# Fitting a Nanobody to a Rhizobium Enzyme: Worked Trials

The target is a putative quinol monooxygenase from Rhizobium; the sequence shown may be one domain of it. The binder is a nanobody, a single antibody domain that usually meets its target through three loops, CDR1, CDR2 and CDR3. Residues are numbered sequentially along each chain, not by an antibody scheme.

Every structure and every outcome below is computed by a prediction model, not measured in a laboratory, so whether any of these designs really binds is unknown.

Target sequence: MVRLKIHPGKLDEFKRIAADSIRVAREKDTGTIRYDIFLNDNETEAVVYEEFANPAARLEHLANLDGNVAGMLAIVDMQAVVSF

Starting design: QVQLQESGGGLVQAGGSLRLTCALSERSSSIYNLGWFRQPPGKEREFVASLVVRDGTTHYTDSVKGRFTISRDNAENTLYLQMNSLKTEDTAVYYCAAFDVLLPNGLNGYSYWGQGTQVTVSS

Predicted structure:
């Protein structure tokens, strides 16, 4: 589980990147068990639930996300990380 | 282990320019993203700019767009931040950072961090 604090003024960009990332994981990943993103009620923070079958599945996921990883890192502060 | 070392900071008048350099101690094919962060006096570390190693895509925080340019040379061991039209609010300690896909995410997602270089912009 990963907690994200969205930079001020970046909510629309966050939503776009998040929606695309979920679609990519659904369509291209072969070993991703879970990849879900939830906003809190006032849309200032998000929680990412991610689970991969093995380390290779995580690497596949990151490769399929391509530029979305860097795009997300530019607009959030990442507060907590769960790795597999 | 990749070590990062910043240099090029200093005192500069508003409107001036500085070029920061970040030396990486070794090349690693697992480093996906390189970035610059800054910590202004009394504030938390904040994102400035990033560069995707594979394709050169860049991202900038809004307050530096058009003034700062992130780049690296083809040798992949050195990251730059060209800072033009500096303002007093750009005063901060500047850090370079690297995201390694093989490592658990660290502070703000990045795995490796330098020690920082001070930039002071006087009016």
């Amino acid at each position: 589980m990963v907690r994200l604090k969205i930079h001020p003024g970046k909510l629309d960009e966050f939503k776009r990147i998040a929606a695309d990332s979920i679609r990519v994981a659904r369509e291209k990943d072969t070993g991703t068990i879970r990849y879900d993103i939830f906003l809190n009620d006032n849309e200032t923070e998000a929680v990412v639930y991610e689970e991969f079958a093995n380390p290779a599945a995580r690497l596949e996921h990151l490769a399929n996300l391509d530029g979305n990883v860097a795009g997300m890192l530019a607009i959030v502060d990442m507060q907590a990380v769960v790795s597999f | 282990q990749v070590q990062l070392q910043e240099s090029g900071g200093g005192l500069v008048q508003a409107g001036g320019s500085l070029r920061l350099t970040c030396a990486l101690s070794e090349r690693s094919s697992s480093i996906y993203n390189l970035g610059w962060f800054r910590q202004p006096p009394g504030k938390e570390r904040e994102f400035v700019a990033s560069l995707v190693v594979r394709d050169g895509t860049t991202h900038y925080t809004d307050s530096v767009k058009g003034r700062f340019t992130i780049s690296r040379d083809n040798a992949e061991n050195t990251l730059y931040l060209q800072m033009n039209s500096l303002k007093t609010e750009d005063t901060a300690v500047y850090y370079c950072a690297a995201f390694d896909v093989l490592l658990p995410n660290g502070l703000n997602g990045y795995s490796y961090w330098g020690q920082g270089t001070q930039v002071t912009v006087s009016s």

In the starting model, CDR3 covers a largely greasy patch of the target. The binder's Phe99 lies against the target's Val69 and Leu73, Val101 against Leu59 and Leu62, Leu102 against Leu59, Asn105 against Met78, and Tyr110 against Leu73. The backbone of Val101 also hydrogen-bonds to the target's Arg58. From CDR2, Arg54 forms a salt bridge with the target's Asp66, while His59 rests on Ala70, Gly71 and Ala74. The framework adds Phe47 against Ala74 and a salt bridge from Asp62 to the target's Lys10. The binder's Lys65 sits near that same lysine, an uncomfortable pairing of positive charges.

Each trial below is made on the best design so far and compared with it.

## 1. Arg54→Asn

Problem: In CDR2, Arg54→Asn replaces a long, positively charged side chain with a short, neutral, polar one. What happens to predicted binding?

Solution: Predicted binding is about unchanged, and the best design so far keeps Arg54. The arginine's salt bridge with the target's Asp66 disappears, and Asn54 makes no steady contact in its place. A plausible reading is that this salt bridge, at the edge of a greasy interface, adds little here, and that a polar residue is tolerated beside the acid.

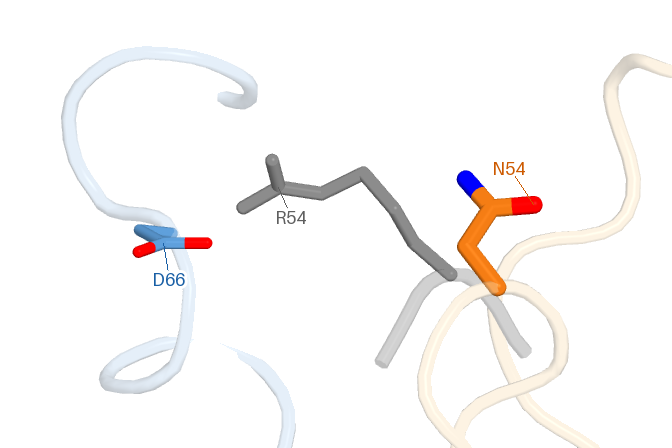
Close-up of Arg54→Asn near the target's Asp66, with the old side chain in gray, the new one in orange and the target in blue. Dashes in these pictures mark polar contacts in a single prediction; the text follows the consensus of the predictions, so the two can differ.

## 2. Val101→Leu

Problem: Val101, in CDR3, becomes a slightly larger greasy residue: Val101→Leu. Does the extra size help?

Solution: The swap is predicted to improve binding, so Leu101 is carried forward. The backbone hydrogen bond to the target's Arg58 remains. The side chain still lies against Leu62 but no longer registers against Leu59, so its own contacts do not explain the gain. Elsewhere, the binder's Tyr32 now rests on the target's Ala70 and hydrogen-bonds to its backbone, which may be where the benefit arises.

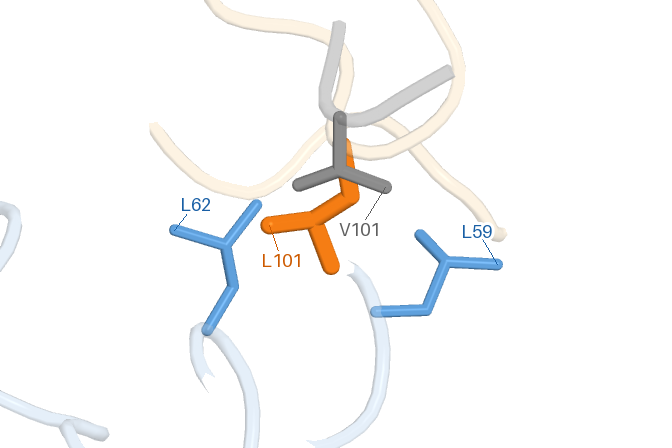
Close-up of Val101→Leu with the target's Leu59 and Leu62.

## 3. Leu107→Val

Problem: Further along CDR3, Leu107→Val trims a greasy side chain. Does this position matter?

Solution: Binding is predicted to stay about the same, and Leu107 is retained. Neither the leucine nor the valine makes a steady contact with the target, which fits the flat result. The one recorded change is at the binder's Phe99, which loses its contact with the target's Val69, apparently at little cost.

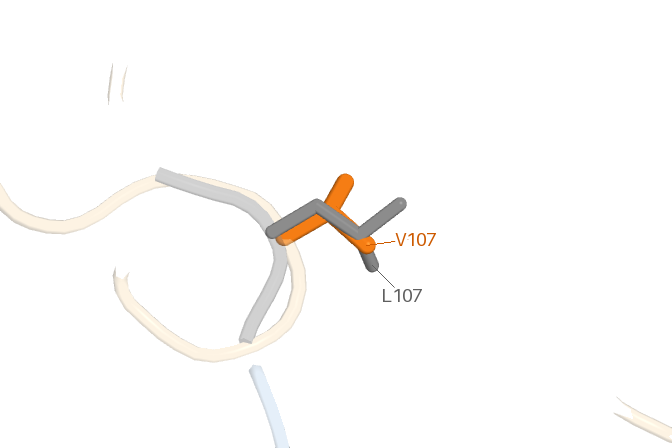
Close-up of Leu107→Val, where no target residue is close enough to be drawn.

## 4. Tyr32→Phe

Problem: Tyr32→Phe, in CDR1, removes a single hydroxyl and keeps the aromatic ring. Is the ring enough?

Solution: Predicted binding is strongly reduced, and Tyr32 stays. The tyrosine side chain hydrogen-bonds to the backbone of the target's Asp66 and Ala70 and rests on Val69 and Ala70. Phe32 keeps only the Val69 contact, and the binder's Phe99 loses its own hold on Val69. Since phenylalanine lacks the hydroxyl, the missing hydrogen bonds are the likely cause.

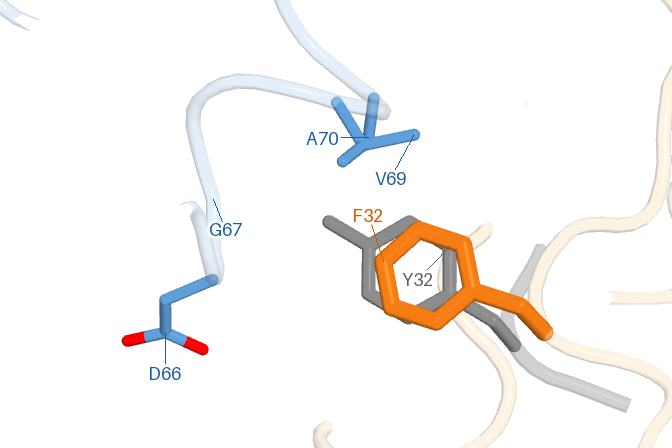
Close-up of Tyr32→Phe with the target's Asp66, Gly67, Val69 and Ala70.

## 5. Ser50→Asn

Problem: Ser50, in CDR2, has no steady contact with the target. Can a longer polar side chain, Ser50→Asn, reach something useful?

Solution: It does reach the target, yet predicted binding is about unchanged and Ser50 remains. Asn50 lies against the target's Ala70 and hydrogen-bonds to its backbone, while the binder's Asn33 also settles on Ala70. Meanwhile Tyr32 gives up its hydrogen bonds to Asp66 and Ala70 and its contact with Val69, touching Ala63 instead. The new polar contacts probably just offset the lost ones.

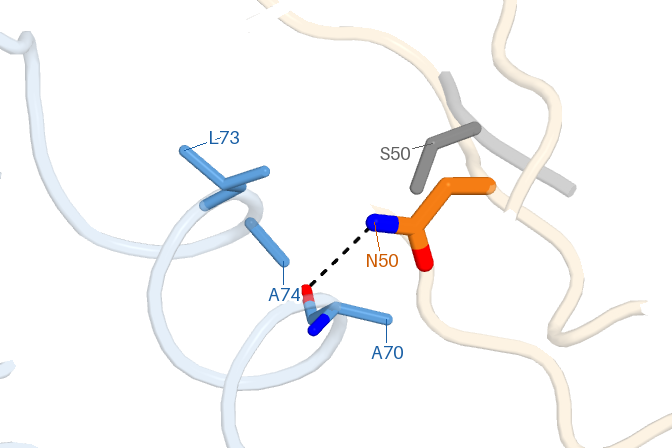
Close-up of Ser50→Asn with the target's Ala70, Leu73 and Ala74.

## 6. Phe99→Tyr with Tyr110→His

Problem: Two CDR3 aromatics change together: Phe99→Tyr gains a hydroxyl, and Tyr110→His becomes a smaller, more polar ring. How does the pair fare?

Solution: The pair is predicted to impair binding badly, and neither swap is kept. Before, Phe99 lies against the target's Val69 and Leu73, and Tyr110 grazes Leu73. Afterwards the model cannot place the variant reliably, so there are no new contacts to interpret. Added polarity against greasy residues may be to blame, but the trial cannot say which swap does the harm.

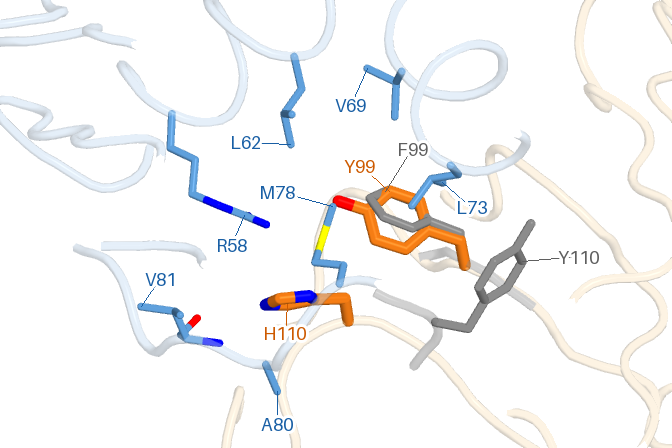
Close-up of Phe99→Tyr and Tyr110→His, laid onto the earlier design's pose, with the target's Arg58, Leu62, Val69, Leu73, Met78, Ala80 and Val81.

## 7. Gly109→Asn

Problem: Gly109, in CDR3, has no side chain. What does Gly109→Asn do by adding one?

Solution: Predicted binding is reduced by a large margin, so the glycine stays. The contacts alone look mixed. Gly109 sits lightly by the target's Leu73 and Met78, whereas Asn109 rests on Met78 and the binder's Asn33 gains Leu73. Phe99 loses Val69, but the same loss accompanies a flat result in the Leu107→Val trial. Perhaps the added bulk is poorly accommodated, though the contacts do not show it.

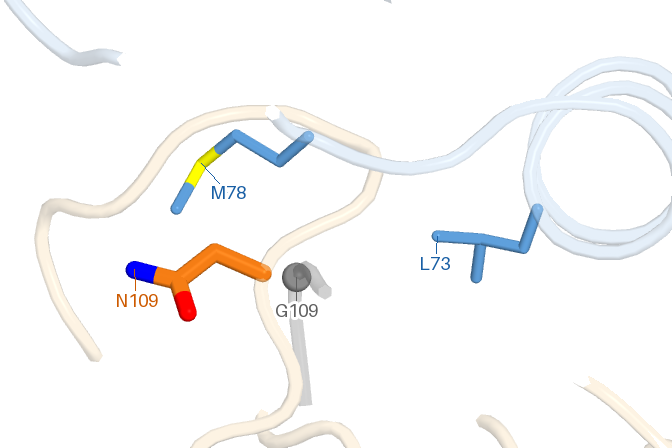
Close-up of Gly109→Asn with the target's Leu73 and Met78.

## 8. Asn33→Ser

Problem: Asn33→Ser shortens a polar side chain in CDR1. Is there anything to lose?

Solution: The swap is predicted to impair binding, and Asn33 stays in the best design so far. Asn33 makes only light contact with the target's Ala70 and Leu73; Ser33 makes no steady contact at all. The smaller side chain probably leaves this greasy spot less well covered.

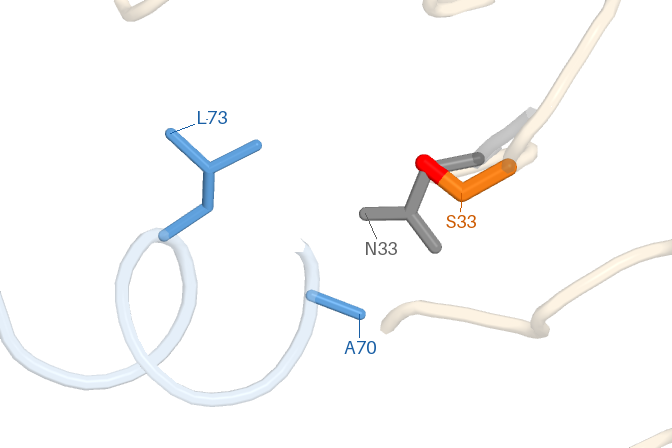
Close-up of Asn33→Ser with the target's Ala70 and Leu73.

## 9. Arg54→Met

Problem: Position 54 in CDR2 returns with a different replacement. Arg54→Met keeps a long side chain but removes its charge. Is length enough?

Solution: Predicted binding falls sharply, and Arg54 is retained. The salt bridge with the target's Asp66 is gone, and the model offers no trustworthy placement for the variant. Losing the salt bridge cannot be the whole story, because Arg54→Asn loses it too, on the starting design, with little effect. A greasy side chain may simply suit the neighborhood of an acid less well than a polar one.

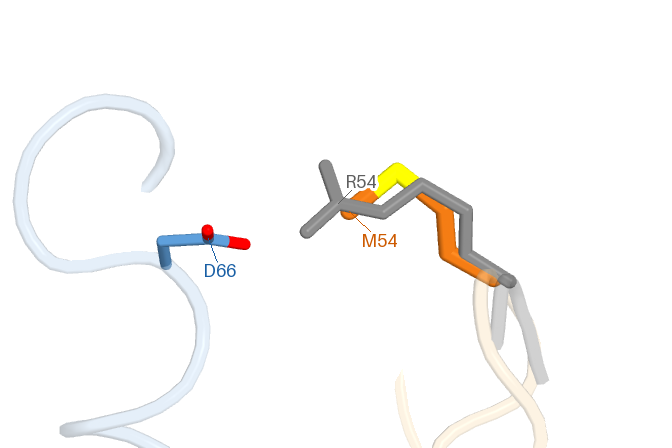
Close-up of Arg54→Met, laid onto the earlier design's pose, with the target's Asp66.

## 10. Asn33→Met

Problem: Asn33→Met puts a longer, greasy side chain at the CDR1 position where serine was tried. What now?

Solution: Predicted binding is improved, and Met33 joins Leu101 in the best design so far. Met33 rests firmly on the target's Ala70 and Leu73, where Asn33 made only light contact. The binder's Asn108 also gains hydrogen bonds to the backbone of Leu73 and Val76. Against this, Phe99 loses Val69 and Leu101 loses its backbone hydrogen bond to Arg58. Greasy bulk meeting a greasy surface is the likeliest source of the gain.

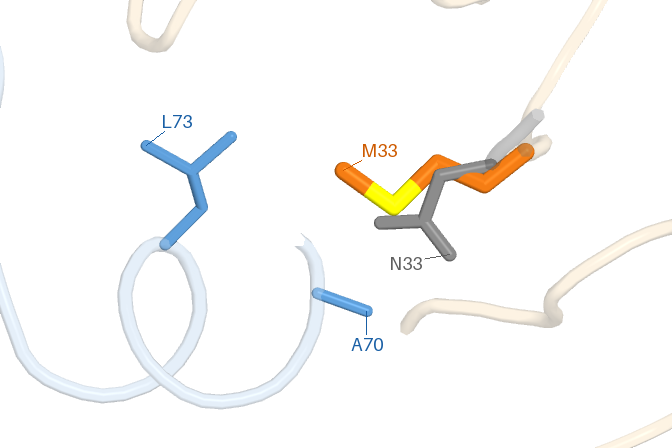
Close-up of Asn33→Met with the target's Ala70 and Leu73.

## 11. Tyr32→Ala

Problem: Tyr32→Ala, in CDR1, removes both the ring and the hydroxyl. How much does the design depend on them?

Solution: The swap is predicted to impair binding, and Tyr32 remains. Its hydrogen bonds to the backbone of Asp66 and Ala70 vanish, as do its contacts with Val69 and Ala70, and Ala32 makes no steady contact. Met33 also loses Leu73. The backbone hydrogen bond from Leu101 to Arg58 returns, but evidently does not compensate. Alanine is probably too small and too plain to replace what tyrosine provides.

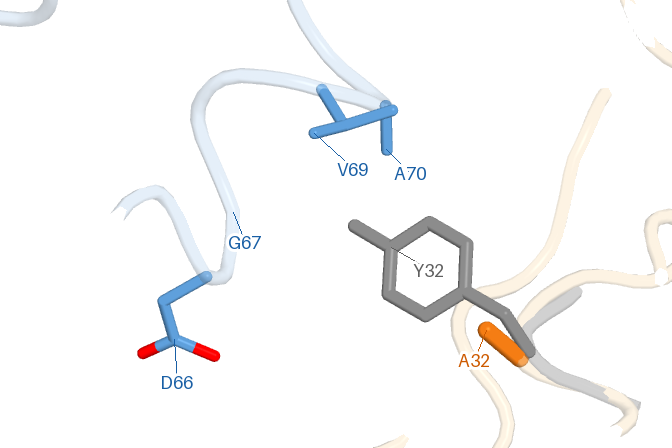
Close-up of Tyr32→Ala with the target's Asp66, Gly67, Val69 and Ala70.

## 12. Arg54→Lys with Asn105→Tyr

Problem: Two loops change at once. Arg54→Lys, in CDR2, exchanges one positive charge for another, and Asn105→Tyr, in CDR3, replaces a small polar residue with a large aromatic one. What is the joint effect?

Solution: Together they are predicted to improve binding, and both are carried forward. Lys54 preserves the salt bridge with the target's Asp66. Asn105 has no steady contact in the preceding design, whereas Tyr105 lies against Val2, Met78 and Val81. Phe99 regains Val69, and Leu101 regains Leu59 and its backbone hydrogen bond to Arg58, while Asn108 loses hydrogen bonds to Leu73, Val76 and Met78. The new aromatic surface is a plausible contributor, but this trial does not separate the swaps.

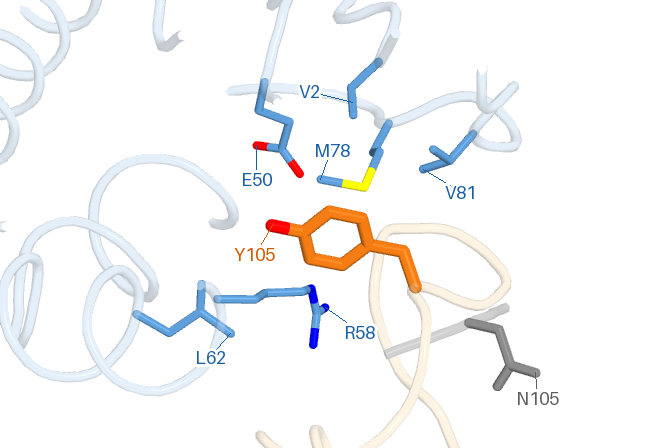
Close-up of Asn105→Tyr with the target's Val2, Glu50, Arg58, Leu62, Met78 and Val81.

## 13. Met33→Asn

Problem: Met33→Asn restores the original CDR1 residue in the present best design so far. Does methionine still matter in this new setting?

Solution: It seems to: predicted binding is reduced, and Met33 stays. Met33 rests on the target's Ala70, while Asn33 has only slight contact with Ala70 and Leu73. The result agrees with the earlier trials at this position, and the likely reason is the same, that a polar side chain covers a greasy surface less well.

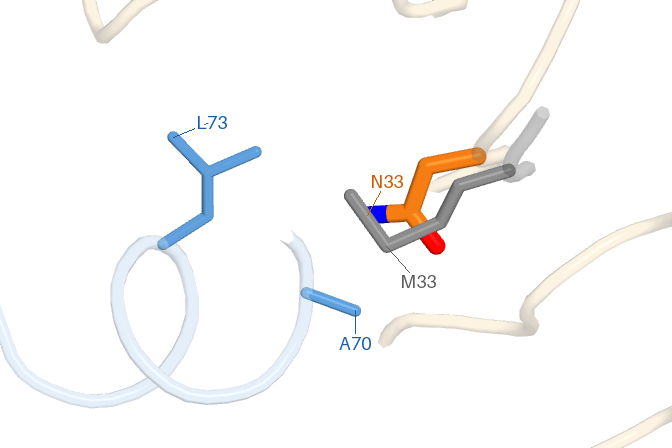
Close-up of Met33→Asn with the target's Ala70 and Leu73.

## 14. Tyr105→Lys

Problem: Tyr105→Lys, in CDR3, trades an aromatic ring for a flexible, positively charged chain. Can lysine do the same job?

Solution: The swap is predicted to impair binding, so Tyr105 is kept. Tyr105 covers the target's Val2, Met78 and Val81, but Lys105 holds only Val81. Other losses follow: the salt bridge from Lys54 to Asp66, Phe99's contact with Val69, and Leu101's backbone hydrogen bond to Arg58. Asn108 regains hydrogen bonds to the backbone of Leu73 and Val76, without rescuing the result. A charged chain is probably a poor substitute for an aromatic ring on this greasy surface.

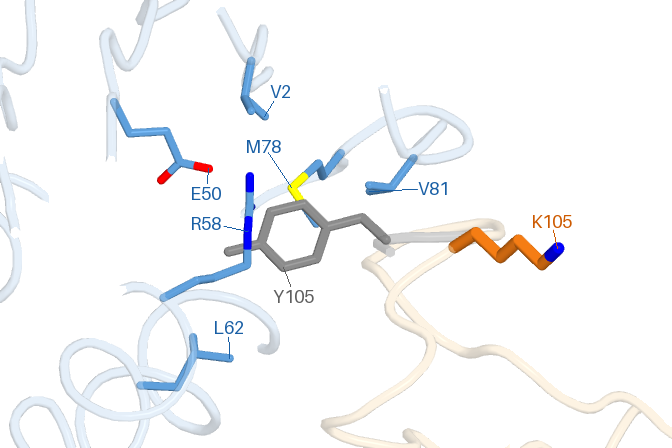
Close-up of Tyr105→Lys with the target's Val2, Glu50, Arg58, Leu62, Met78 and Val81.

## 15. Tyr32→Arg with Tyr105→Arg

Problem: Tyr32→Arg in CDR1 and Tyr105→Arg in CDR3 replace two aromatics with positive charges. The target has acids nearby, so can new salt bridges pay for the lost rings?

Solution: Apparently not: predicted binding is greatly reduced, and both tyrosines stay. Arg32 does form a salt bridge with the target's Asp66, and Arg105 with Glu50. Yet Tyr32's backbone hydrogen bonds and greasy contacts are gone, as is Tyr105's cover over Val2, Met78 and Val81. Arg105 also comes close to the target's Arg58, where positive charges repel, and Leu103 loses its backbone hydrogen bond to Arg58. The new charges probably cannot repay these losses, though the share owed to each swap is unknown.

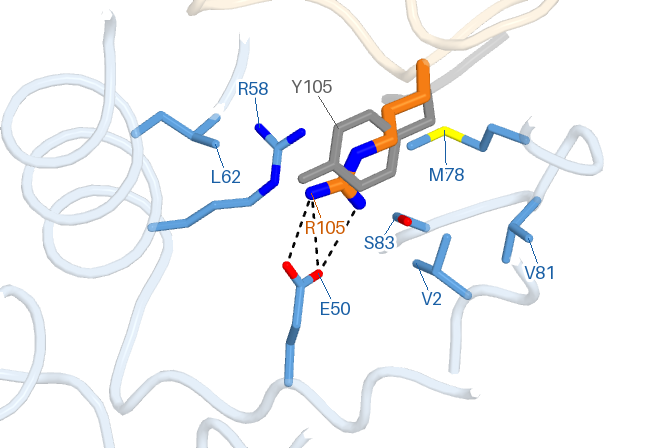
Close-up of Tyr105→Arg with the target's Val2, Glu50, Arg58, Leu62, Met78, Val81 and Ser83.

## 16. Phe99→Val

Problem: Phe99→Val, in CDR3, stays greasy but gives up the aromatic ring. Is being greasy sufficient?

Solution: Predicted binding is reduced, and Phe99 is retained. Phe99 lies against the target's Val69 and Leu73, while Val99 only brushes Leu73. Leu101 loses Leu59, and Asn108 loses its hydrogen bond to the backbone of Met78. Valine is probably too small to fill the space that phenylalanine covers.

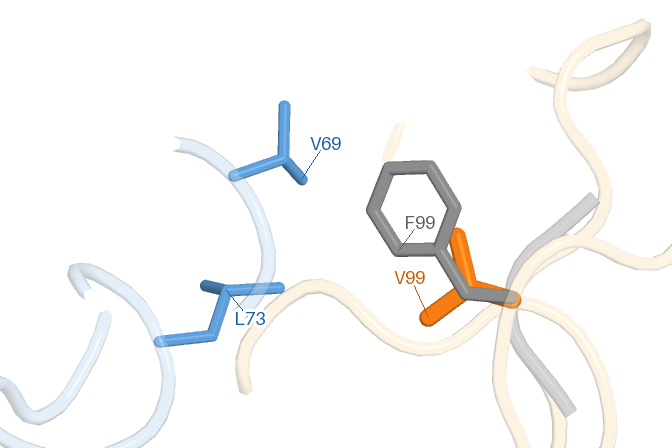
Close-up of Phe99→Val with the target's Val69 and Leu73.

## The design that emerges

The overall best is the design from the trial pairing Arg54→Lys with Asn105→Tyr. It differs from the start by those swaps plus Val101→Leu and Asn33→Met, and its predicted binding is far better than the starting design's. The model is confident in the interface.

Final design: QVQLQESGGGLVQAGGSLRLTCALSERSSSIYMLGWFRQPPGKEREFVASLVVKDGTTHYTDSVKGRFTISRDNAENTLYLQMNSLKTEDTAVYYCAAFDLLLPYGLNGYSYWGQGTQVTVSS

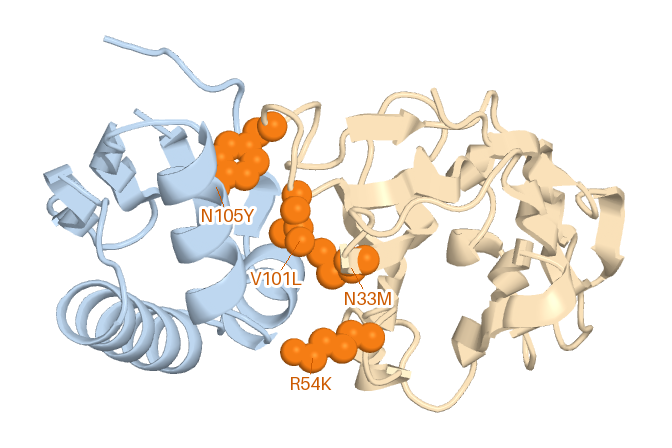
The whole final complex, with the target in pale blue, the binder in pale orange and the side chains that differ from the start as orange spheres.

## What this target wants from a binder

The predictions favor a binder that covers the target's greasy surface closely and adds a few well-placed polar contacts. At position 32, tyrosine is favored: phenylalanine and alanine both lose its hydrogen bonds to the target's backbone and do worse, and arginine fails as part of a pair. Position 33 favors greasy bulk over Ala70 and Leu73, with methionine ahead of asparagine, and asparagine ahead of serine.

In CDR3, position 99 favors phenylalanine over the smaller valine; tyrosine there is tested only alongside another swap, so its own effect is open. Leucine is favored over valine at 101, though the contacts only partly show why. At 105, tyrosine is favored over lysine for covering Val2, Met78 and Val81, while its advantage over asparagine is seen only together with Arg54→Lys. Glycine is favored over asparagine at 109.

Position 54 needs more caution. Lysine and arginine can both pair with Asp66, asparagine costs little in the starting design, and methionine does badly, so the predictions favor a polar or positive residue over a greasy one. Positions 50 and 107 tolerate the swaps tried and look like poor places to seek large gains.

What to avoid, on this evidence, is shrinking the side chains that cover the greasy patch, or trading its aromatics for positive charges in the hope that new salt bridges will compensate. Phe47, His59, Asp62, Lys65, Leu102 and Leu103 also sit at the modelled interface but are never varied, so their importance remains untested.